Recognition of an acyl carrier protein by a nanobody

The target was an acyl carrier protein from Cytophagales: MNVISTYKRIITVFQQYGIKTTGIKKFATFYNDLKMDPVFVMGLIFELELVAKRELVDDQIAMVDSPAQLVTLLINARSENNMLL

The starting binder was a nanobody of 123 residues: EVQLLESGGGEVQPGGSLRLSCAASGFTLSTYPMSWYRQAPGKQREWVSTIFVAGFTAYAESVKGRFTISRDNAKNTLYLQMSSLRAEDTAVYYCAKPRPGGPPGSGDDNFYWGQGTLVTVKP

Computed backbone of the complex, before any changes:
Amino acid sequence: MNVISTYKRIITVFQQYGIKTTGIKKFATFYNDLKMDPVFVMGLIFELELVAKRELVDDQIAMVDSPAQLVTLLINARSENNMLL
Amino acid sequence: EVQLLESGGGEVQPGGSLRLSCAASGFTLSTYPMSWYRQAPGKQREWVSTIFVAGFTAYAESVKGRFTISRDNAKNTLYLQMSSLRAEDTAVYYCAKPRPGGPPGSGDDNFYWGQGTLVTVKP
Repeated sequence: MNVISTYKRIITVFQQYGIKTTGIKKFATFYNDLKMDPVFVMGLIFELELVAKRELVDDQIAMVDSPAQLVTLLINARSENNMLL
Repeated sequence: EVQLLESGGGEVQPGGSLRLSCAASGFTLSTYPMSWYRQAPGKQREWVSTIFVAGFTAYAESVKGRFTISRDNAKNTLYLQMSSLRAEDTAVYYCAKPRPGGPPGSGDDNFYWGQGTLVTVKP
């Protein structure tokens, strides 16, 4: 599964949660800006892990707070497997 | 138009069981994270359980092991199976769907709500 296909699936999940990812809104924080309950943030993270076929470690999960940051963590984790220099 | 219709509430003895239903129309229930909330007299509305799009579930600590959220996609219906009911479970139970463009959160404006169904657990 390529990076473009994974990105499209991630965007679909954000849309299912009512989260806008266009423009500056991708930097809105889940807890402070979007006022999301923690259970929905954790559910969102887990659903995104499933579509990206990646697992974030607890320290990464504790630090994530915006759509753009979460996408970066999920996509960068996949690209590490390419082993390019 | 989004509509949510809860049913299955009633009076029950402590330790009893009830199954709540939420019939959804105007959207495909399985494509959204769907939740149950409840509001006891004189208290704020509180989260009870959520079933997420992929089918995994989460529960408030106070109901874990006693309540089971599920859905029937063919009937477009959300369920809450309640067992080992206690007096503190007495509340109006609401089905909730996230609104478009507003993420799930603590504000009433972030959800479509049903009318609620009353569950009374006798003291």

The site combined a largely nonpolar helical surface of the target (Tyr17, Val39, Phe40, Gly43 and Phe46, edged by Gln16 and Glu47) with loops at Gly18 to Lys20 and Leu34 to Asp37. The nanobody, numbered sequentially here, met the helices mainly through its binding loop CDR2, while CDR3 reached the target's loops. All structures were predicted, and every verdict on binding came from computed assessments of those interfaces, not from experiment. Each round modified the baseline, the best design up to that point.

The first round changed binder proline 33 to tyrosine and serine 106 to arginine. The proline had rested on target Tyr17, and the serine had formed a backbone hydrogen bond to Asp37. The pair was expected to make little difference and was not kept. The nanobody adopted another pose, with Tyr33 on target Met42, Gly43 and Phe46, and Arg106 forming a salt bridge to Glu49 and a hydrogen bond to the Leu56 backbone.

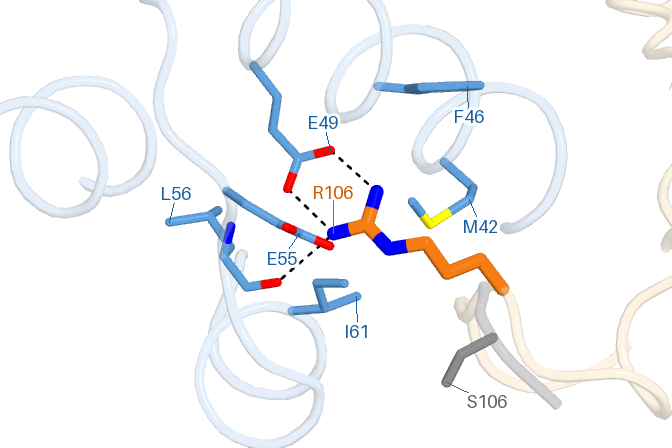
Serine 106 to arginine near target Glu49 and Leu56, with the old binder overlaid on the new pose (old side chain gray, new orange, target residues blue). Only one of the repeated predictions is pictured each time, with dashes for its possible hydrogen bonds; only those that persist from model to model count as bonds in the text.

Next came phenylalanine 56 to arginine, replacing a CDR2 ring that lay across target Gly43, Phe46 and Glu47. This was expected to hurt, and no reliable pose emerged. Despite the nearby glutamate, the patch probably suited a flat, nonpolar group better than a flexible, charged one.

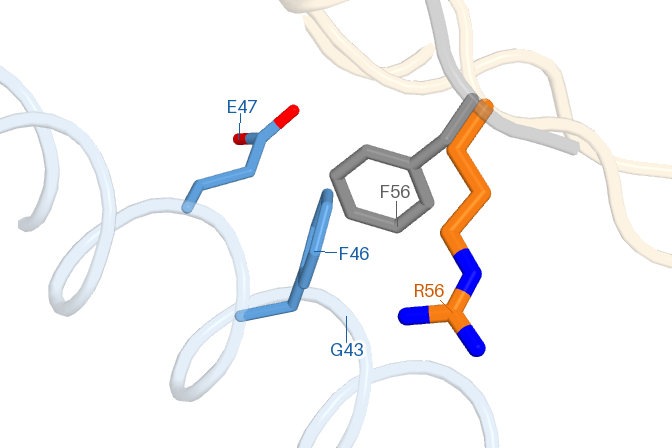
Phenylalanine 56 to arginine, with target Gly43, Phe46 and Glu47.

Phenylalanine 52 to serine removed another CDR2 ring, which touched target Tyr17, Val39, Phe40 and Gly43. The substitution was expected to hurt badly. The binder could not be placed with confidence, perhaps because serine left a hydrophobic hollow unfilled.

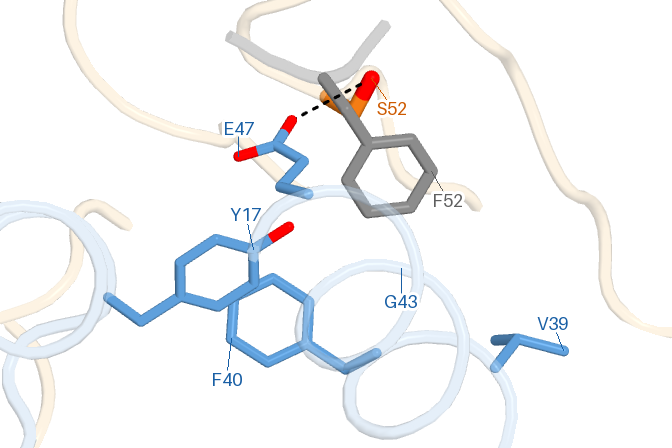
Phenylalanine 52 to serine, with target Tyr17, Val39, Phe40 and Gly43.

In the framework, threonine 50 to lysine altered a residue that only grazed target Phe40. It was expected to hurt severely and left the pose uncertain. There was probably little room for a long, charged side chain beside that ring.

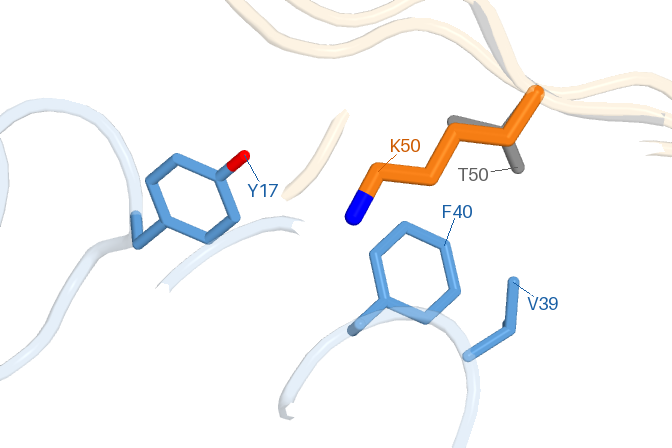
Threonine 50 to lysine, overlaid on the earlier pose, with target Tyr17, Val39 and Phe40.

Proline 33 to methionine was then paired with proline 104 to leucine. Both prolines had touched target Tyr17, and the second also met Phe40. Together the changes were expected to hurt greatly, and no dependable complex was found. The rigid rings may have shaped their loops, although the two effects could not be separated.

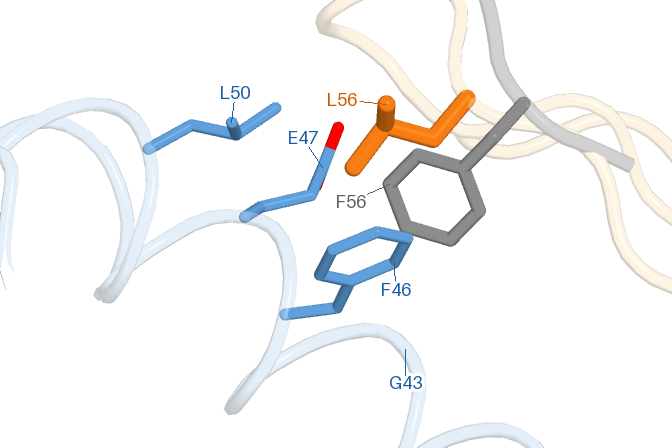
Phenylalanine 56 to leucine, with target Gly43, Phe46, Glu47 and Leu50.



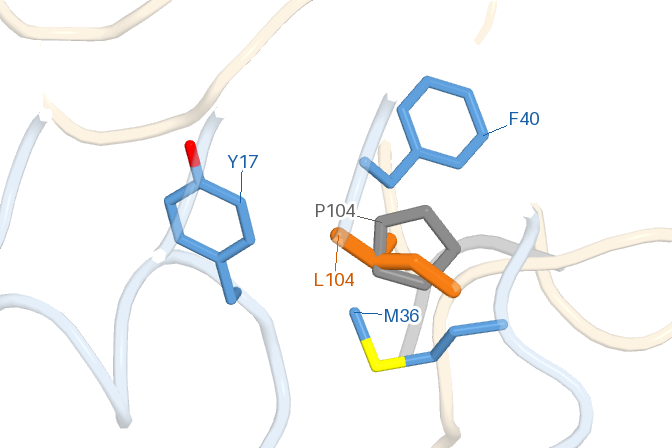
Proline 104 to leucine, with target Tyr17, Met36 and Phe40.

The round immediately before that proline pair had changed phenylalanine 56 to leucine and glycine 102 to proline. The ring had covered target Gly43, Phe46 and Glu47, while the glycine shared a backbone hydrogen bond with Gly18. The combination was expected to hurt and gave no trustworthy pose. Leucine lacks a flat face and proline a backbone NH, so either could have contributed.

Valine 53 to serine altered a CDR2 residue that leaned on target Gln16 and made a backbone hydrogen bond to Glu47. It was expected neither to help nor to hurt, and the starting design remained the baseline. The Gln16 contact disappeared, the hydrogen bond survived, and binder Pro33 gained target Phe40. The valine side chain thus seemed dispensable.

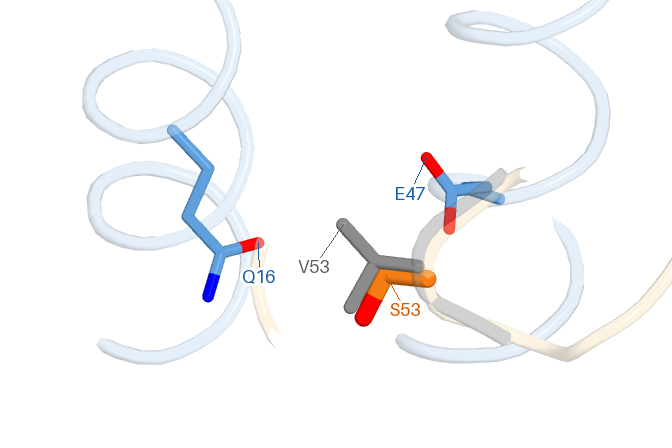
Valine 53 to serine, with target Gln16 and Glu47.

In CDR1, tyrosine 32 to phenylalanine took the hydroxyl off a ring that scarcely reached target Gln16. This was expected to help, and it became the baseline. Phe32 now packed against Gln16, although binder Phe111 lost target Phe40. Without its hydroxyl, the ring may have settled more easily along the glutamine.

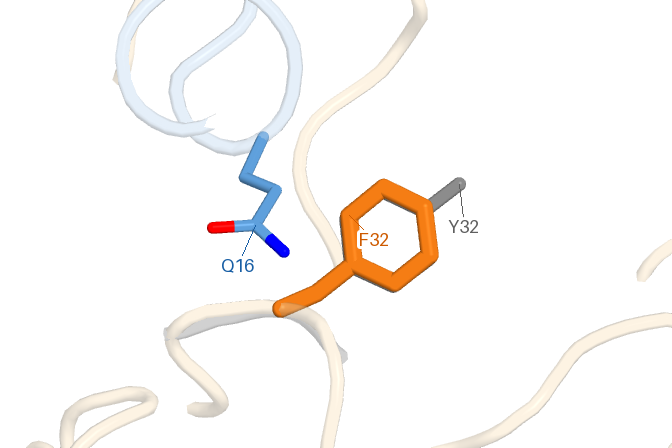
Tyrosine 32 to phenylalanine, with target Gln16.

Two CDR3 substitutions followed, proline 98 to tyrosine and glycine 101 to threonine. The proline had brushed target Gln16, and the glycine Gly18 and Lys20. The pair was expected to hurt. Tyr98 reached target Met36 and Phe40, Thr101 grazed Gly18, and binder Phe111 regained Phe40. However, binder Gly102 lost its bond to Gly18, and Pro103 left target Leu34 and Met36. The new packing apparently did not repay the disturbance to the loop.

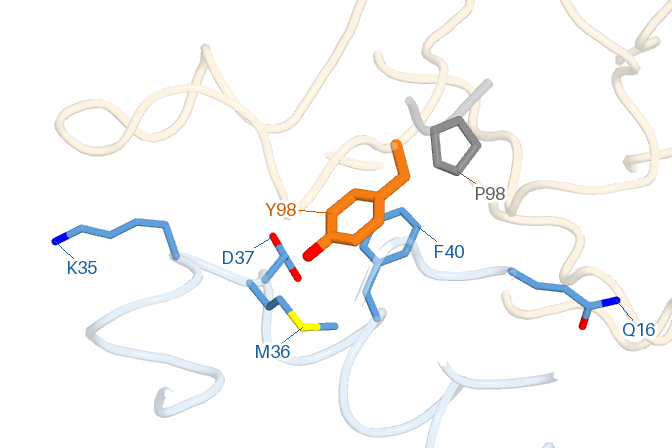
Proline 98 to tyrosine, with target Gln16, Met36 and Phe40.

Proline 104 to alanine came with glycine 105 to arginine. The proline had nestled among target Tyr17, Met36 and Phe40 and bonded to the Asp37 backbone, while the glycine skimmed Lys35, Met36 and Asp37. This round was expected to hurt badly, and it yielded no convincing pose. Lost packing or crowding by arginine could have been responsible.

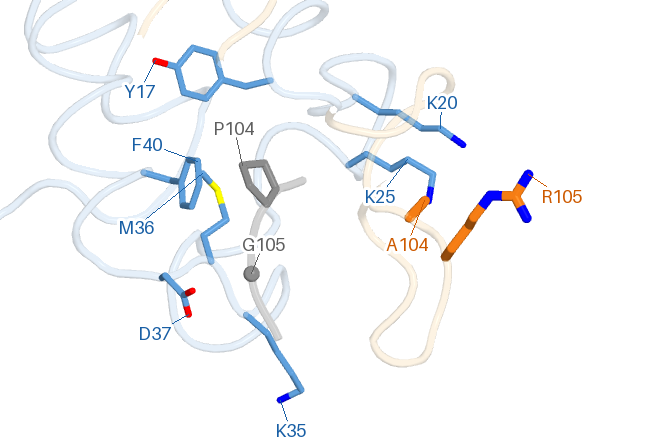
Proline 104 to alanine and glycine 105 to arginine, overlaid on the earlier pose, with target Tyr17, Lys35, Met36, Asp37 and Phe40.

Phenylalanine 52 to aspartate replaced a ring that now rested on target Tyr17 and Gly43. It was expected to hurt severely, and the binder's position became uncertain. As with serine, a small polar group seemed a poor match for this hydrophobic surface.

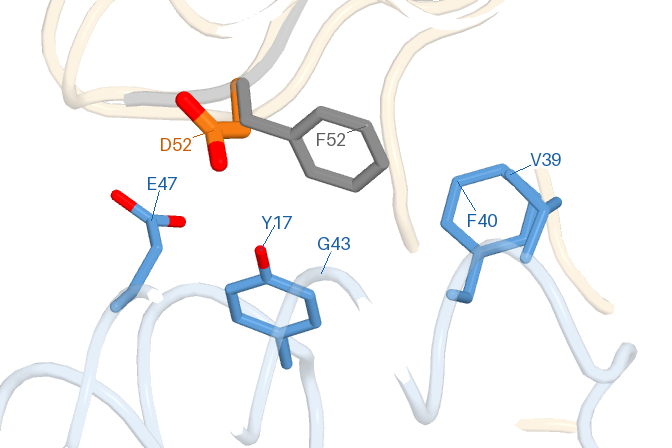
Phenylalanine 52 to aspartate, overlaid on the earlier pose, with target Tyr17, Phe40, Gly43 and Glu47.

Phenylalanine 32 to glutamate exchanged the ring on target Gln16 for an acid, and was expected to hurt. Glu32 hardly touched Gln16, and binder Gly102 lost its bond to target Gly18, though binder Phe111 returned to Phe40. Like the earlier comparison with tyrosine, this suggested a preference for a nonpolar ring.

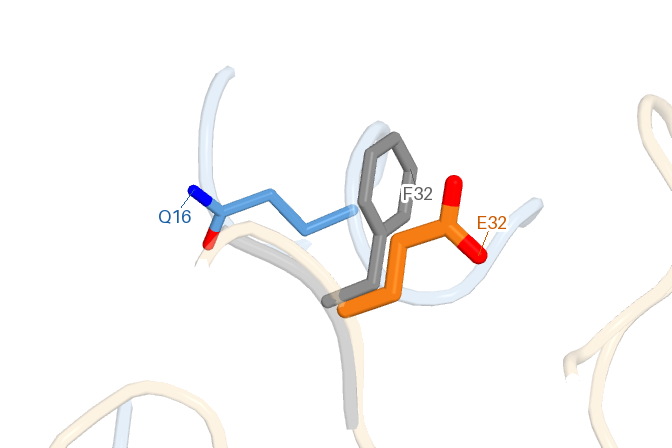
Phenylalanine 32 to glutamate, with target Gln16.

Glycine 102 to isoleucine added a side chain where CDR3 bonded to the backbone of target Gly18. The change was expected to help and joined Phe32 in the baseline. That bond persisted, and binder Pro33 and Phe111 both gained target Phe40, while binder Ser106 lost a backbone bond to Lys35. Isoleucine made no new contact itself, so it may have acted by restricting the loop's shape.

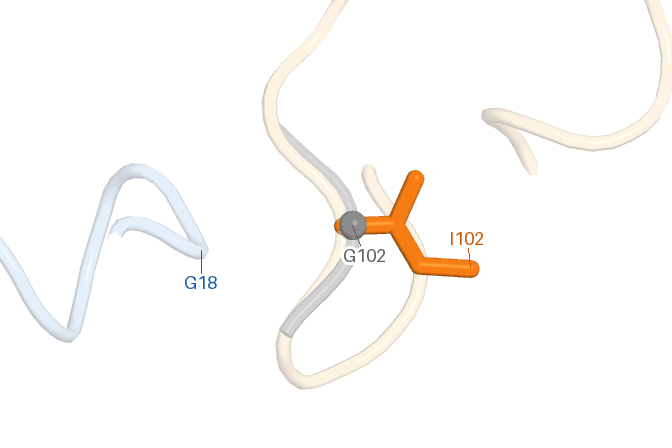
Glycine 102 to isoleucine, with target Gly18.

Phenylalanine 56 to serine stripped the ring from target Gly43, Phe46 and Glu47. This was expected to hurt greatly, and no reliable pose remained. Glycine leaves a helix surface exposed, and phenylalanine probably covered it better than any replacement tried.

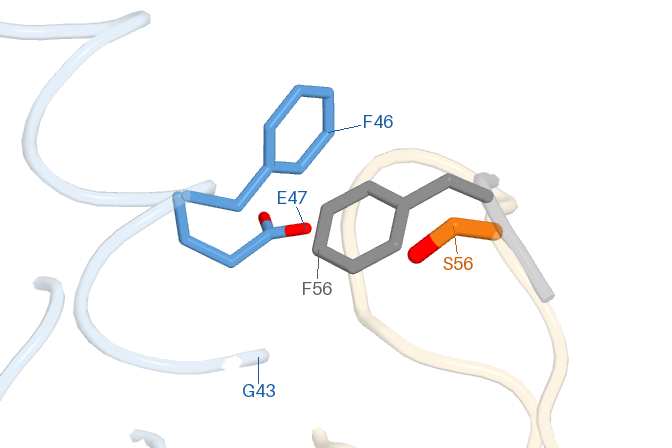
Phenylalanine 56 to serine, with target Gly43, Phe46 and Glu47.

Threonine 31 to serine trimmed a CDR1 residue in marginal contact with target Gln16. Little change was expected, and the baseline stood. Ser31 made a backbone hydrogen bond to Gln16, an interaction that presumably did not require serine.

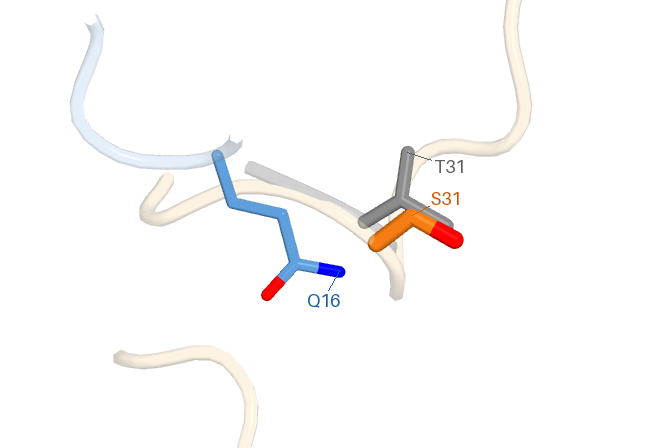
Threonine 31 to serine, with target Gln16.

Threonine 50 to valine revisited the framework residue, which by now lay against target Phe40. It was expected to be neutral and was not retained. Valine kept the contact, suggesting, alongside the lysine result, that compact size mattered more than the hydroxyl.

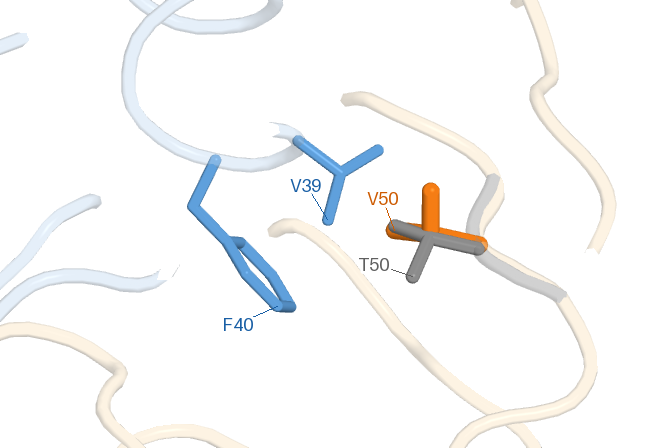
Threonine 50 to valine, with target Val39 and Phe40.

Proline 103 to alanine shortened a CDR3 residue seated among target Gly18, Ile19, Leu34 and Met36. It was expected to hurt. Alanine kept Leu34 and Met36 and bonded to the Gly18 backbone, but no longer packed against Gly18 or Ile19, and binder Pro33 lost target Phe40. Proline probably filled this recess more completely.

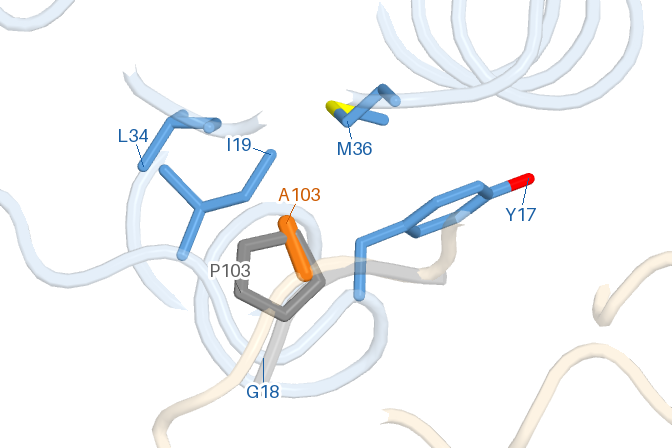
Proline 103 to alanine, with target Gly18, Ile19, Leu34 and Met36.

Valine 53 to isoleucine was combined with glycine 101 to aspartate. The valine had touched target Gln16 and bonded to Glu47, while the glycine lay at the fringe of Gly18 and Lys20. The pair was expected to help greatly and entered the baseline. Ile53 kept the backbone bond and packed against Gln16, Tyr17 and Glu47, while binder Phe52 lost Tyr17. Asp101 lay against target Lys20. Broader packing and complementary charge were both plausible reasons, but neither substitution was tried alone.

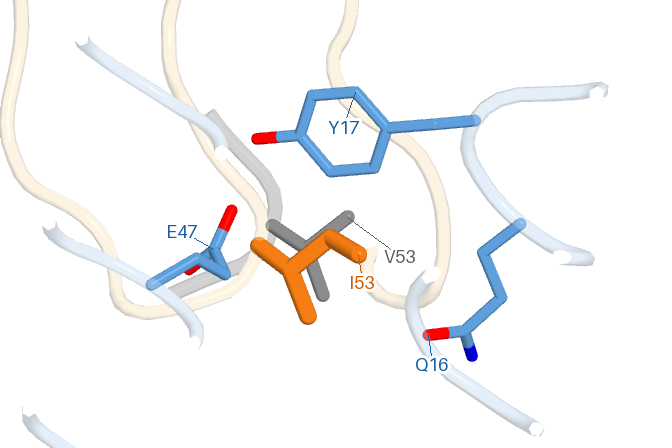
Valine 53 to isoleucine, with target Gln16, Tyr17 and Glu47.

Phenylalanine 52 to glutamate and aspartate 101 to glutamate changed residues resting on target Gly43 and Lys20, respectively. They were expected to hurt badly, and the complex could not be modelled with confidence. Earlier results at position 52 made the lost ring the likelier cause, without excluding the longer acid at 101.

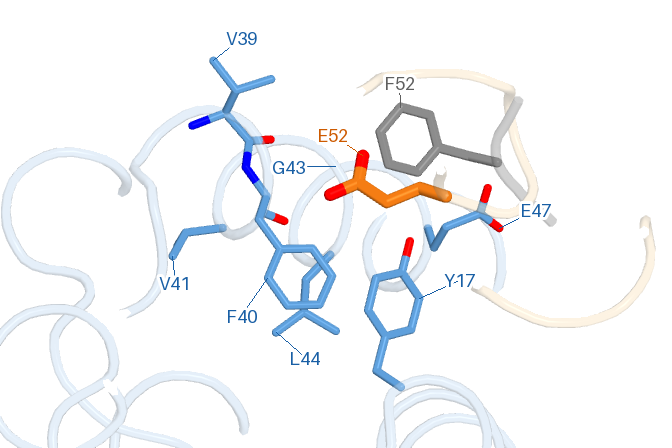
Phenylalanine 52 to glutamate, with target Tyr17, Phe40, Gly43 and Glu47.

The best design overall was: EVQLLESGGGEVQPGGSLRLSCAASGFTLSTFPMSWYRQAPGKQREWVSTIFIAGFTAYAESVKGRFTISRDNAKNTLYLQMSSLRAEDTAVYYCAKPRPDIPPGSGDDNFYWGQGTLVTVKP

It carried tyrosine 32 to phenylalanine, valine 53 to isoleucine, glycine 101 to aspartate and glycine 102 to isoleucine. Its interface was confidently modelled, and it was predicted to bind far better than the starting nanobody.

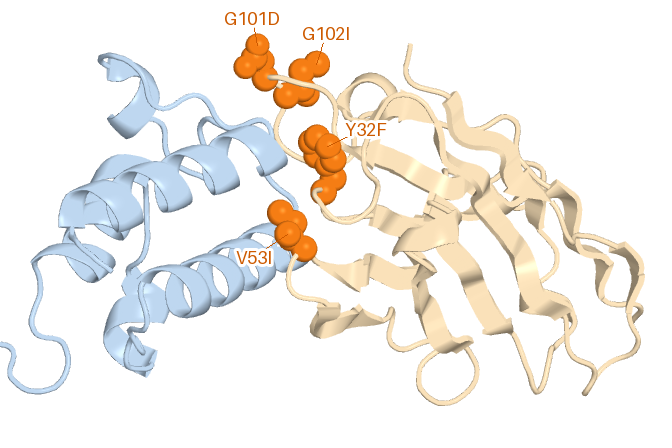
The final complex, with the target pale blue, the binder pale orange and the substituted side chains as orange spheres.

Against this target, the predictions favored binder phenylalanines at 52 and 56 over the helix around Gly43, a compact residue at 50 beside Phe40, and a nonpolar ring at 32 against Gln16. In CDR3 they favored isoleucine at 102 and proline at 103, with the backbone bond to target Gly18 intact. Paired substitutions also supported keeping Pro104 and combining Ile53 with Asp101. The predictions disfavored small polar or charged replacements for the CDR2 rings, lysine at 50, glutamate at 32, and changes that drew CDR3 away from target Gly18, Leu34 and Met36.